Editing a nanobody against a carrier domain-containing protein

The starting design is a 125-residue nanobody (VHH) that sits against a mostly helical face of its target, a carrier domain-containing protein. Every structure and binding effect described here is a computed prediction rather than a measurement.

Target sequence: MRVSTEELAVLWKEMLGDEADLNTGFIANGGDSLKAVLLADRIFKLTGQELDYLEILEAPDAATLFRTVLAGGRD

Starting nanobody: QVQLVESGGGVVQTGDSLMLSCTVSGHISSSYILGWFRQTPRKQREFVAAILARNGLIIYGNSVKGRFTVSRDNAKNMVYLRMNSLKPEDTAVYFCAVIHLDALGYDLDNERNYWGQGTQVTVSS

Backbone model:
């Protein structure tokens, strides 16, 4: 099942708030390990992809994370 | 219903190691994390470490990464927290917890979450 960039941006803002910046990282936007786990769980429920919470914490911005998710969603 | 009983707390010196244990009784579905939080007076509970029930992924809070290890023994229904290189800042009441994933962004006192009564760890200078 495919997911869109727009859907991922909604999830990002649900975790971090409506003012969250897509051009900075998850921690820079006020994220922490638990919020990263929650985001990973939401992505899993939406796509079936198991994302490591560290990939979320370590991504330099939302676009880098979204490319990882979109690349894994091929089929 | 889930019941959680912690043990292993105590008074130790800076630099010491300590292992906490938690007996978990009852059924835990795949939608939970199982692990440890800690609390000092007048502060919110701080996340320490947990294991995601769905896949066994281990999750650490930033303040303890590299020093603490969480593990689980499914056959014994136990979860453990090994704490190495303890600092006075680690002094707290440590709680074993089973937290529903949907409750992580909201209220940790949510009715779907289960908490032990806590065990005191005190790290002397």
């Amino acid at each position: 099942m495919r997911v869109s960039t727009e859907e991922l941006a909604v999830l990002w803002k649900e975790m971090l708030g409506d003012e969250a910046d897509l051009n900075t990282g998850f921690i820079a936007n006020g994220g922490d390990s638990l919020k990263a786990v929650l985001l990973a769980d939401r992505i899993f429920k939406l796509t079936g992809q198991e994302l490591d919470y560290l990939e979320i914490l370590e991504a330099p911005d939302a676009a880098t994370l979204f490319r990882t998710v979109l690349a894994g969603g091929r089929d | 219903q889930v019941q959680l009983v912690e043990s292993g707390g105590g008074v130790v010196q800076t630099g010491d190691s300590l292992m906490l244990s938690c007996t978990v009784s009852g059924h835990i579905s795949s939608s939970y994390i199982l692990g440890w939080f800690r609390q000092t007076p007048r502060k919110q509970r701080e996340f320490v470490a947990a294991i995601l029930a769905r896949n066994g992924l281990i999750i650490y809070g930033n303040s303890v990464k590299g020093r603490f290890t969480v593990s689980r023994d499914n056959a014994k229904n136990m979860v453990y927290l090994r704490m190495n290189s303890l600092k006075p800042e680690d002094t707290a009441v440590y709680f074993c917890a089973v937290i529903h994933l949907d409750a992580l962004g909201y209220d940790l006192d949510n009715e779907r979450n289960y908490w032990g009564q806590g065990t005191q760890v005190t790290v002397s200078s």

Numbering runs sequentially along each chain, with no antibody scheme. Residues belong to the nanobody unless marked as the target's.

Framework Phe37 and Phe47 join CDR3 Leu104 around target Leu34. In CDR2, Leu57 and Ile59 lie against target Tyr53, and Ile59 also meets target Val37. Polar contacts accompany this hydrophobic patch: Arg54 forms salt bridges with target Asp41 and Glu50, and Asp102 pairs with target Lys45. This design is the first reference, and a mutant's edits carry forward only if it replaces the reference.

1. Leu57Val scores about level with the reference, which stays in place. Valine rests against target Tyr53 as leucine does, suggesting that a shorter hydrophobic side chain is enough for this contact.

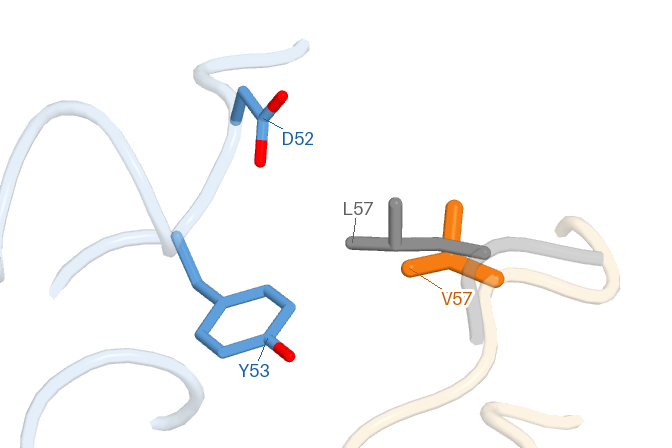
Leu57Val is shown beside target Asp52 and Tyr53, with the old side chain gray, the new one orange and target residues blue. These views use one predicted model apiece and draw its polar contacts as dashes; a bond that most other predictions lack is treated as absent in the text.

2. Arg54Met, Asn55His and Asp102Tyr together make a far poorer predicted binder, with no reliable placement on the target. The edits remove the charges that pair with target Asp41, Glu50 and Lys45, and replace the asparagine that hydrogen-bonds to target Glu50. Losing these polar partners may explain the result, though no single edit can be blamed.

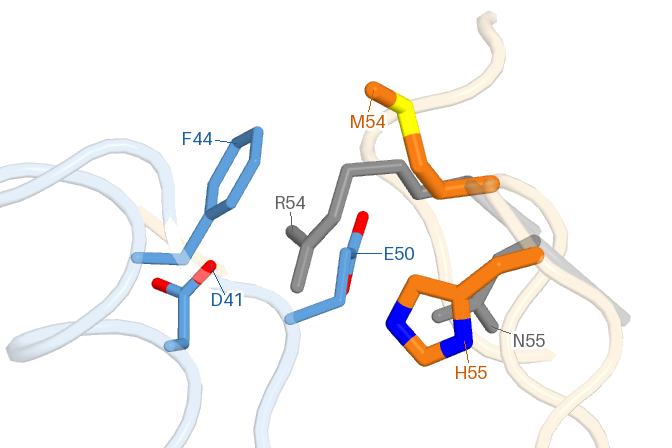
Arg54Met and Asn55His are overlaid on the reference pose near target Asp41, Phe44 and Glu50.

3. Ala53Val is predicted to boost binding, and this mutant becomes the reference. Neither side chain at this CDR2 position keeps a steady hold on the target, so the contacts do not explain the gain.

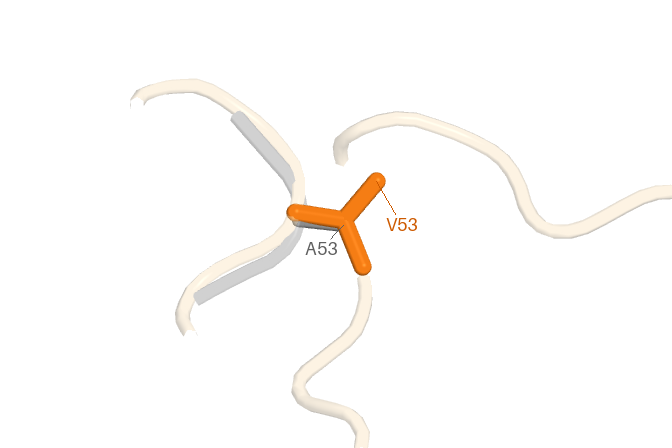
Ala53Val is shown with no target residue close enough to draw.

4. Leu104Arg comes out far behind in the prediction. Leu104 lies against target Leu34 and Val37 in the reference, whereas the mutant cannot be placed with confidence. In this arrangement, a charged group probably fits badly against those nonpolar side chains.

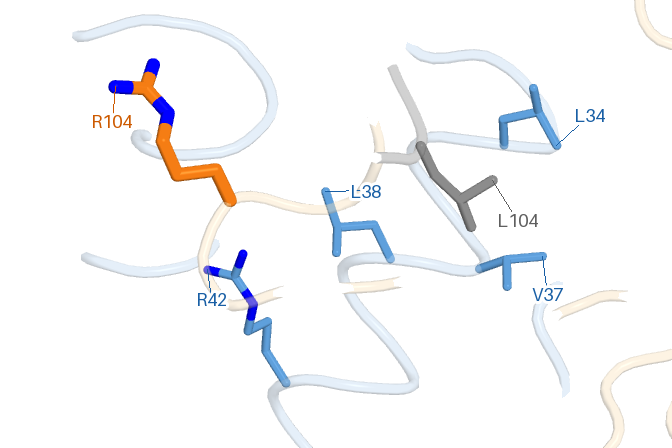
Leu104Arg is overlaid on the reference pose among target Leu34, Val37, Leu38 and Arg42.

5. Arg54Tyr, Asn55Lys and Ile59Leu score below the reference. The nanobody shifts, and Tyr54 hydrogen-bonds to target Asp41 but cannot replace arginine's salt bridges. Lys55 loses the contact with target Glu50, while Leu59 still meets target Val37 and Tyr53. The reduced polar pairing is a plausible cause, although the edits are not separated.

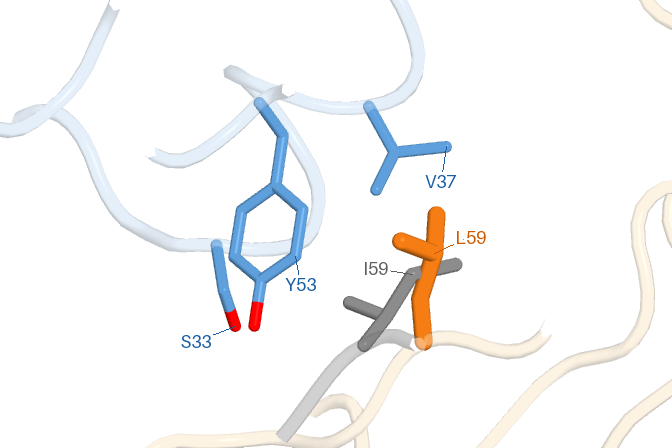
Ile59Leu appears with target Ser33, Val37 and Tyr53.

6. Leu101Met, Leu104Arg and Tyr106Arg give a better predicted binder, and all three enter the reference. Where Tyr106 only grazes target Leu38, Arg106 forms a salt bridge with target Asp18, lies against target Glu14 and Gly17, and makes backbone-to-backbone hydrogen bonds with target Glu14 and Met15. Met101 keeps leucine's contact with target Asp41. The pose shifts, bringing Ile33 onto target Leu34 and Leu52 onto target Val37, while Arg54 and Asn55 let go of target Glu50. Arg104 leaves the hydrophobic patch for target Glu14, which may be why an edit that fares so badly alone is tolerated here, despite the like charge of target Arg42 nearby. The gain belongs to the combination.

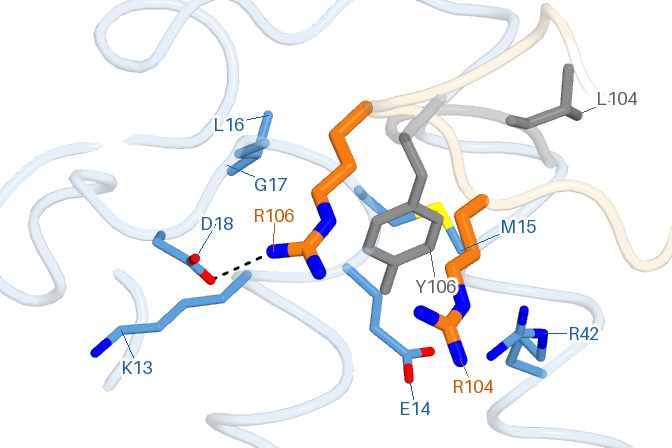
Tyr106Arg and Leu104Arg are shown near target Glu14, Met15, Asp18 and Arg42, with the earlier nanobody overlaid on the new pose.

7. Asp102Tyr is predicted to diminish binding greatly, and leaves the pose uncertain. Asp102 sits near the like-charged target Asp41, but it also pairs with target Lys45 and has a backbone hydrogen bond to target Arg42. The salt bridge may outweigh the repulsion, or the ring may simply be too large.

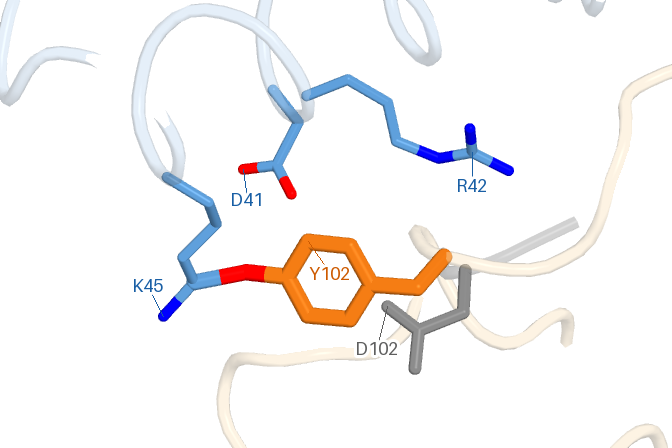
Asp102Tyr is shown beside target Asp41, Arg42 and Lys45.

8. With Leu52Phe, Gly105Asn and Leu108Thr, the mutant scores far below the reference. No dependable complex emerges. In the reference, Leu52 touches target Val37, Gly105 pairs its backbone with that of target Glu14, and Leu108 brushes target Leu34 and Leu38. Added bulk at 52 or 105 could upset these close approaches.

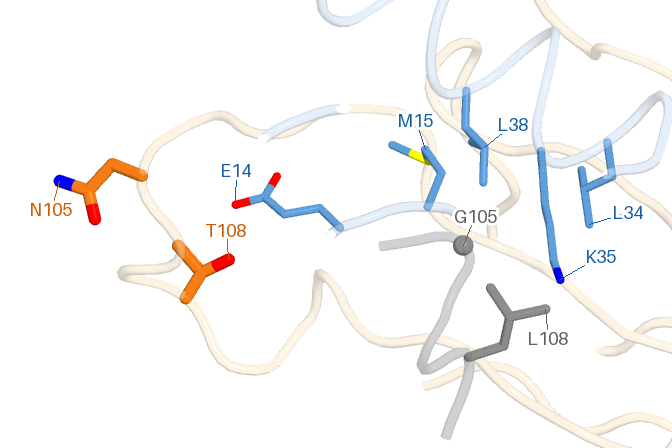
Gly105Asn and Leu108Thr are overlaid on the reference pose near target Glu14, Leu34, Lys35 and Leu38.

9. Leu52Glu, His100Tyr and Arg106Phe are predicted to be very harmful together, and the nanobody's position is unresolved. Glu52 puts a charge where leucine meets target Val37, and Phe106 cannot form a salt bridge with target Asp18. Either could matter, as could enlarging His100, which only skims target Leu38.

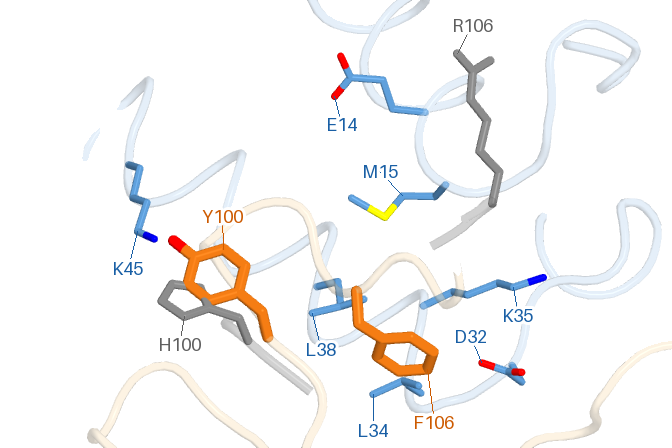
Arg106Phe and His100Tyr are overlaid on the reference pose with target Glu14, Met15, Lys35 and Leu38.

10. Ile33Met, Leu52Phe and Gly105Tyr fall far behind in the prediction. They alter CDR1's contact with target Leu34, CDR2's with target Val37 and CDR3's with the backbone of target Glu14. Crowding by the new rings is a reasonable guess, but there is no trustworthy pose to check it against.

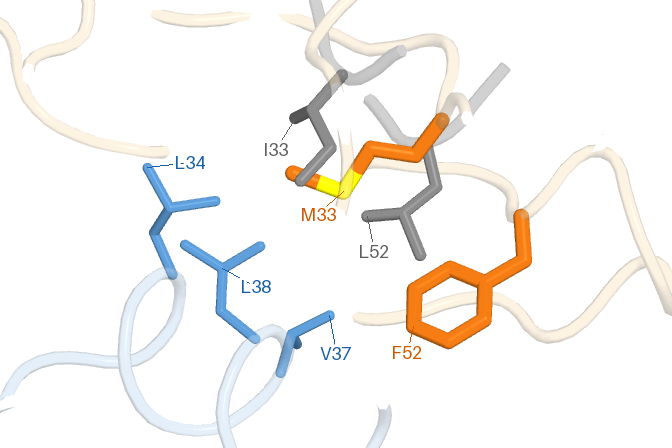
Ile33Met and Leu52Phe appear with target Leu34, Val37 and Leu38.

11. Met101Leu and Arg106Pro yield a much poorer predicted binder. Leu101 still touches target Asp41. Pro106 meets target Leu16 and Gly17 and has a backbone hydrogen bond to target Lys35, but the bonds to target Glu14, Met15 and Asp18 are gone. Proline lacks both a positive charge and a backbone NH, which fits those losses, though Leu101 may contribute to the outcome too.

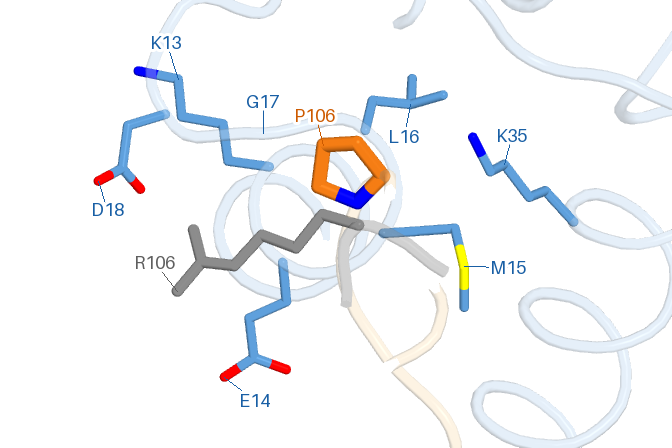
Arg106Pro is shown with target Lys13 through Asp18 and target Lys35.

12. Met101Leu paired with Ala103Val scores far below the reference. Leu101 keeps the contact with target Asp41. Ala103 lightly touches target Met15, Leu38 and Arg42, and valine retains only the touch on Leu38. Farther away, Ile33, Phe47 and Tyr60 lose contacts with target Leu34, Asp32 and Ser33, respectively, suggesting that modest CDR3 edits can loosen other parts of the interface.

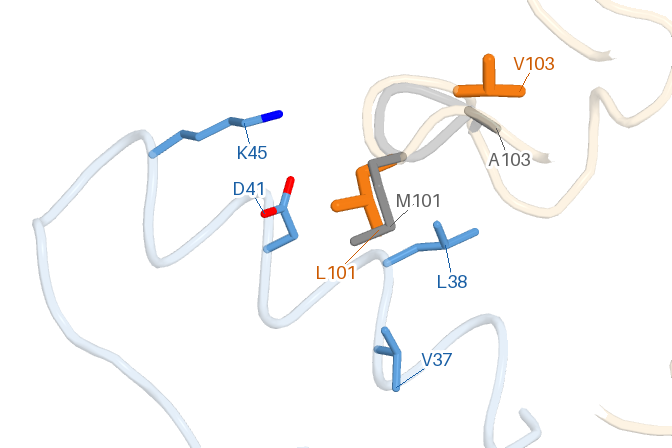
Met101Leu and Ala103Val are shown near target Val37, Leu38, Asp41 and Lys45.

13. Ala103Asp is predicted to diminish binding. Like alanine, aspartate only grazes target Met15, Leu38 and Arg42, and it forms no salt bridge. Phe47 also slips off target Asp32, and Arg104 off target Glu14. The new charge seems to bring a cost without finding a partner.

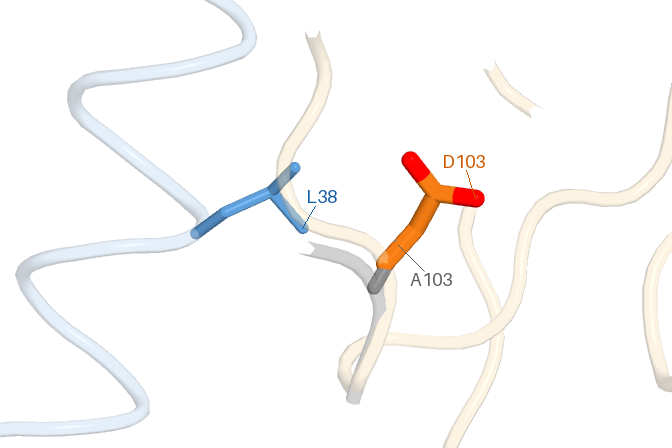
Ala103Asp is shown next to target Leu38.

14. Ile59Gln comes out far behind in the prediction, with no settled pose. Ile59 nestles among target Ser33, Leu34, Val37 and Tyr53. A polar amide probably gives up water there for little in return, since the surroundings are largely nonpolar.

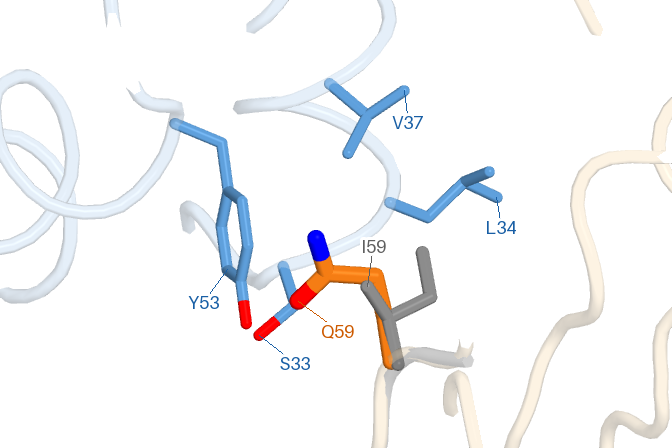
Ile59Gln is overlaid on the reference pose among target Ser33, Leu34, Val37 and Tyr53.

15. Val53Ala and Asn110Gly score above the reference and are both carried forward, restoring the original alanine at 53. Neither position has a lasting target contact before or after, but Arg106 gains a hydrogen bond to the backbone of target Lys13. Glycine may help CDR3 settle, although the two edits' effects cannot be told apart.

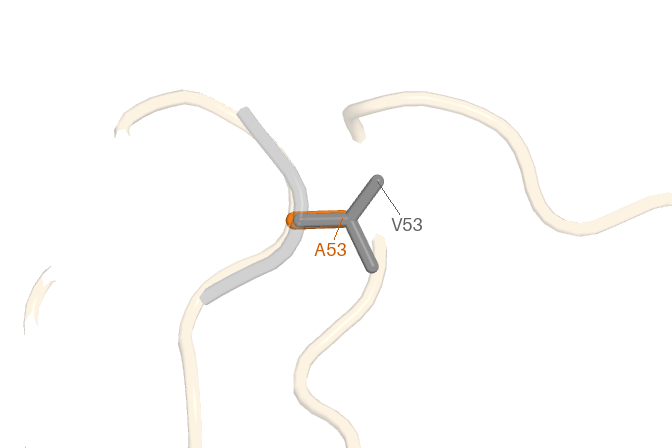
Val53Ala is shown with no target residue within drawing range.

16. Leu52Phe on its own is predicted to be very harmful. Leucine fits against target Val37, while the mutant finds no convincing placement. Both side chains are hydrophobic, so size or shape is the likely problem, and it may also contribute in mutants 8 and 10.

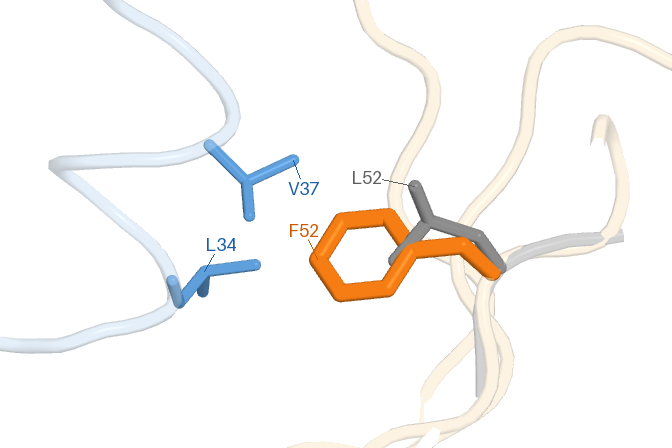
Leu52Phe is overlaid on the reference pose beside target Leu34 and Val37.

17. Leu52Ser, Gly105Lys and Arg106Leu produce a far poorer predicted binder whose pose is in doubt. Serine offers target Val37 less nonpolar surface, lysine adds bulk where the backbone approaches target Glu14, and leucine has no charge for target Asp18. Any of these could account for the drop.

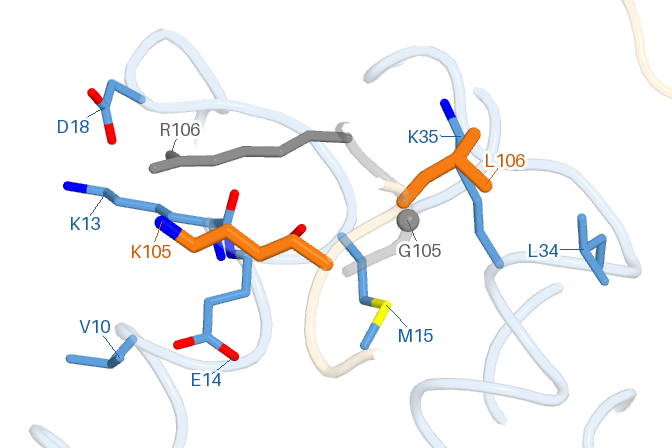
Arg106Leu and Gly105Lys are overlaid on the reference pose near target Lys13, Glu14, Met15 and Asp18.

18. Gly105Asp is predicted to diminish binding sharply. Aspartate gains a salt bridge with target Lys35, but positions 105 and 106 both lose their backbone pairing with target Glu14. Arg106 also releases target Lys13, and Ile33 leaves target Leu34. The new charge pair apparently cannot replace the close backbone fit that glycine allows.

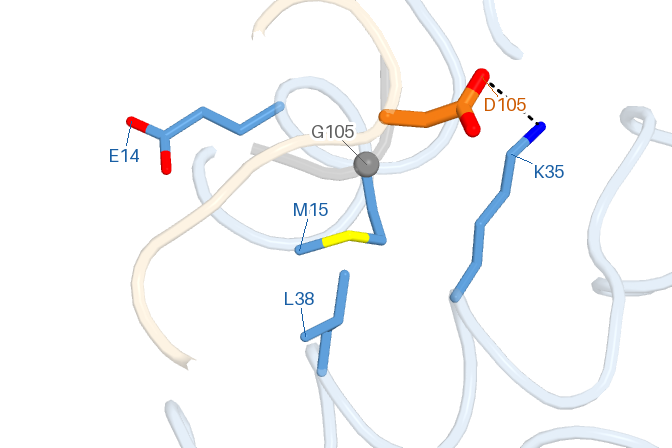
Gly105Asp appears with target Glu14, Met15, Lys35 and Leu38.

The best design overall is mutant 15, which differs from the start by Leu101Met, Leu104Arg, Tyr106Arg and Asn110Gly. It is a far better predicted binder than the starting nanobody, and its interface is modelled with confidence.

Final nanobody: QVQLVESGGGVVQTGDSLMLSCTVSGHISSSYILGWFRQTPRKQREFVAAILARNGLIIYGNSVKGRFTVSRDNAKNMVYLRMNSLKPEDTAVYFCAVIHMDARGRDLDGERNYWGQGTQVTVSS

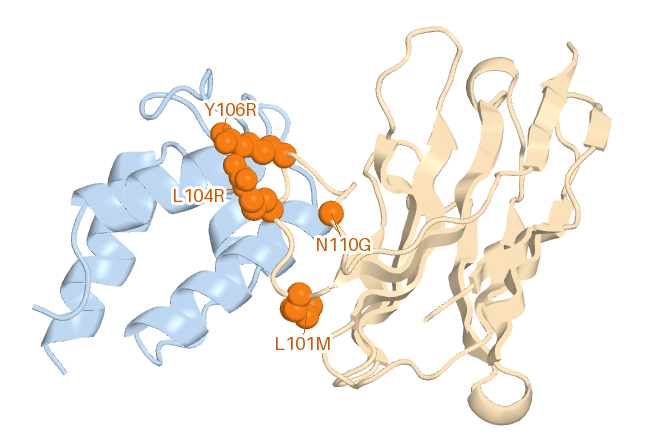
The whole final complex is shown with the target pale blue, the nanobody pale orange and the side chains that differ from the start as orange spheres.

Against this target, the predictions favor a closely fitted hydrophobic surface over target Leu34, Val37 and Tyr53, supplied by the nanobody's Ile33, Phe37, Phe47, Leu52, Leu57 and Ile59. Leucine suits position 52 and a branched nonpolar side chain suits 59, while 57 accepts valine, at least in the starting design.

They also favor a CDR3 that lays its backbone along target Glu14 and Met15, where a helix ends. Gly105 appears to allow that approach, while Arg106 reaches target Asp18 and the acidic Asp102 pairs with target Lys45. A small, neutral residue is preferred at 103. Met101, Arg104 and Gly110 are supported only as parts of combinations, as is Arg106 itself.

The changes to avoid, by these predictions, are a ring at 52 or 102, a polar amide at 59, an acid at 103, and arginine at 104 while that position still faces the hydrophobic patch. Every mutant that replaces Gly105 or Arg106 falls far behind, even one that gains a salt bridge, so the predictions favor keeping that pair and its backbone hydrogen bonds intact.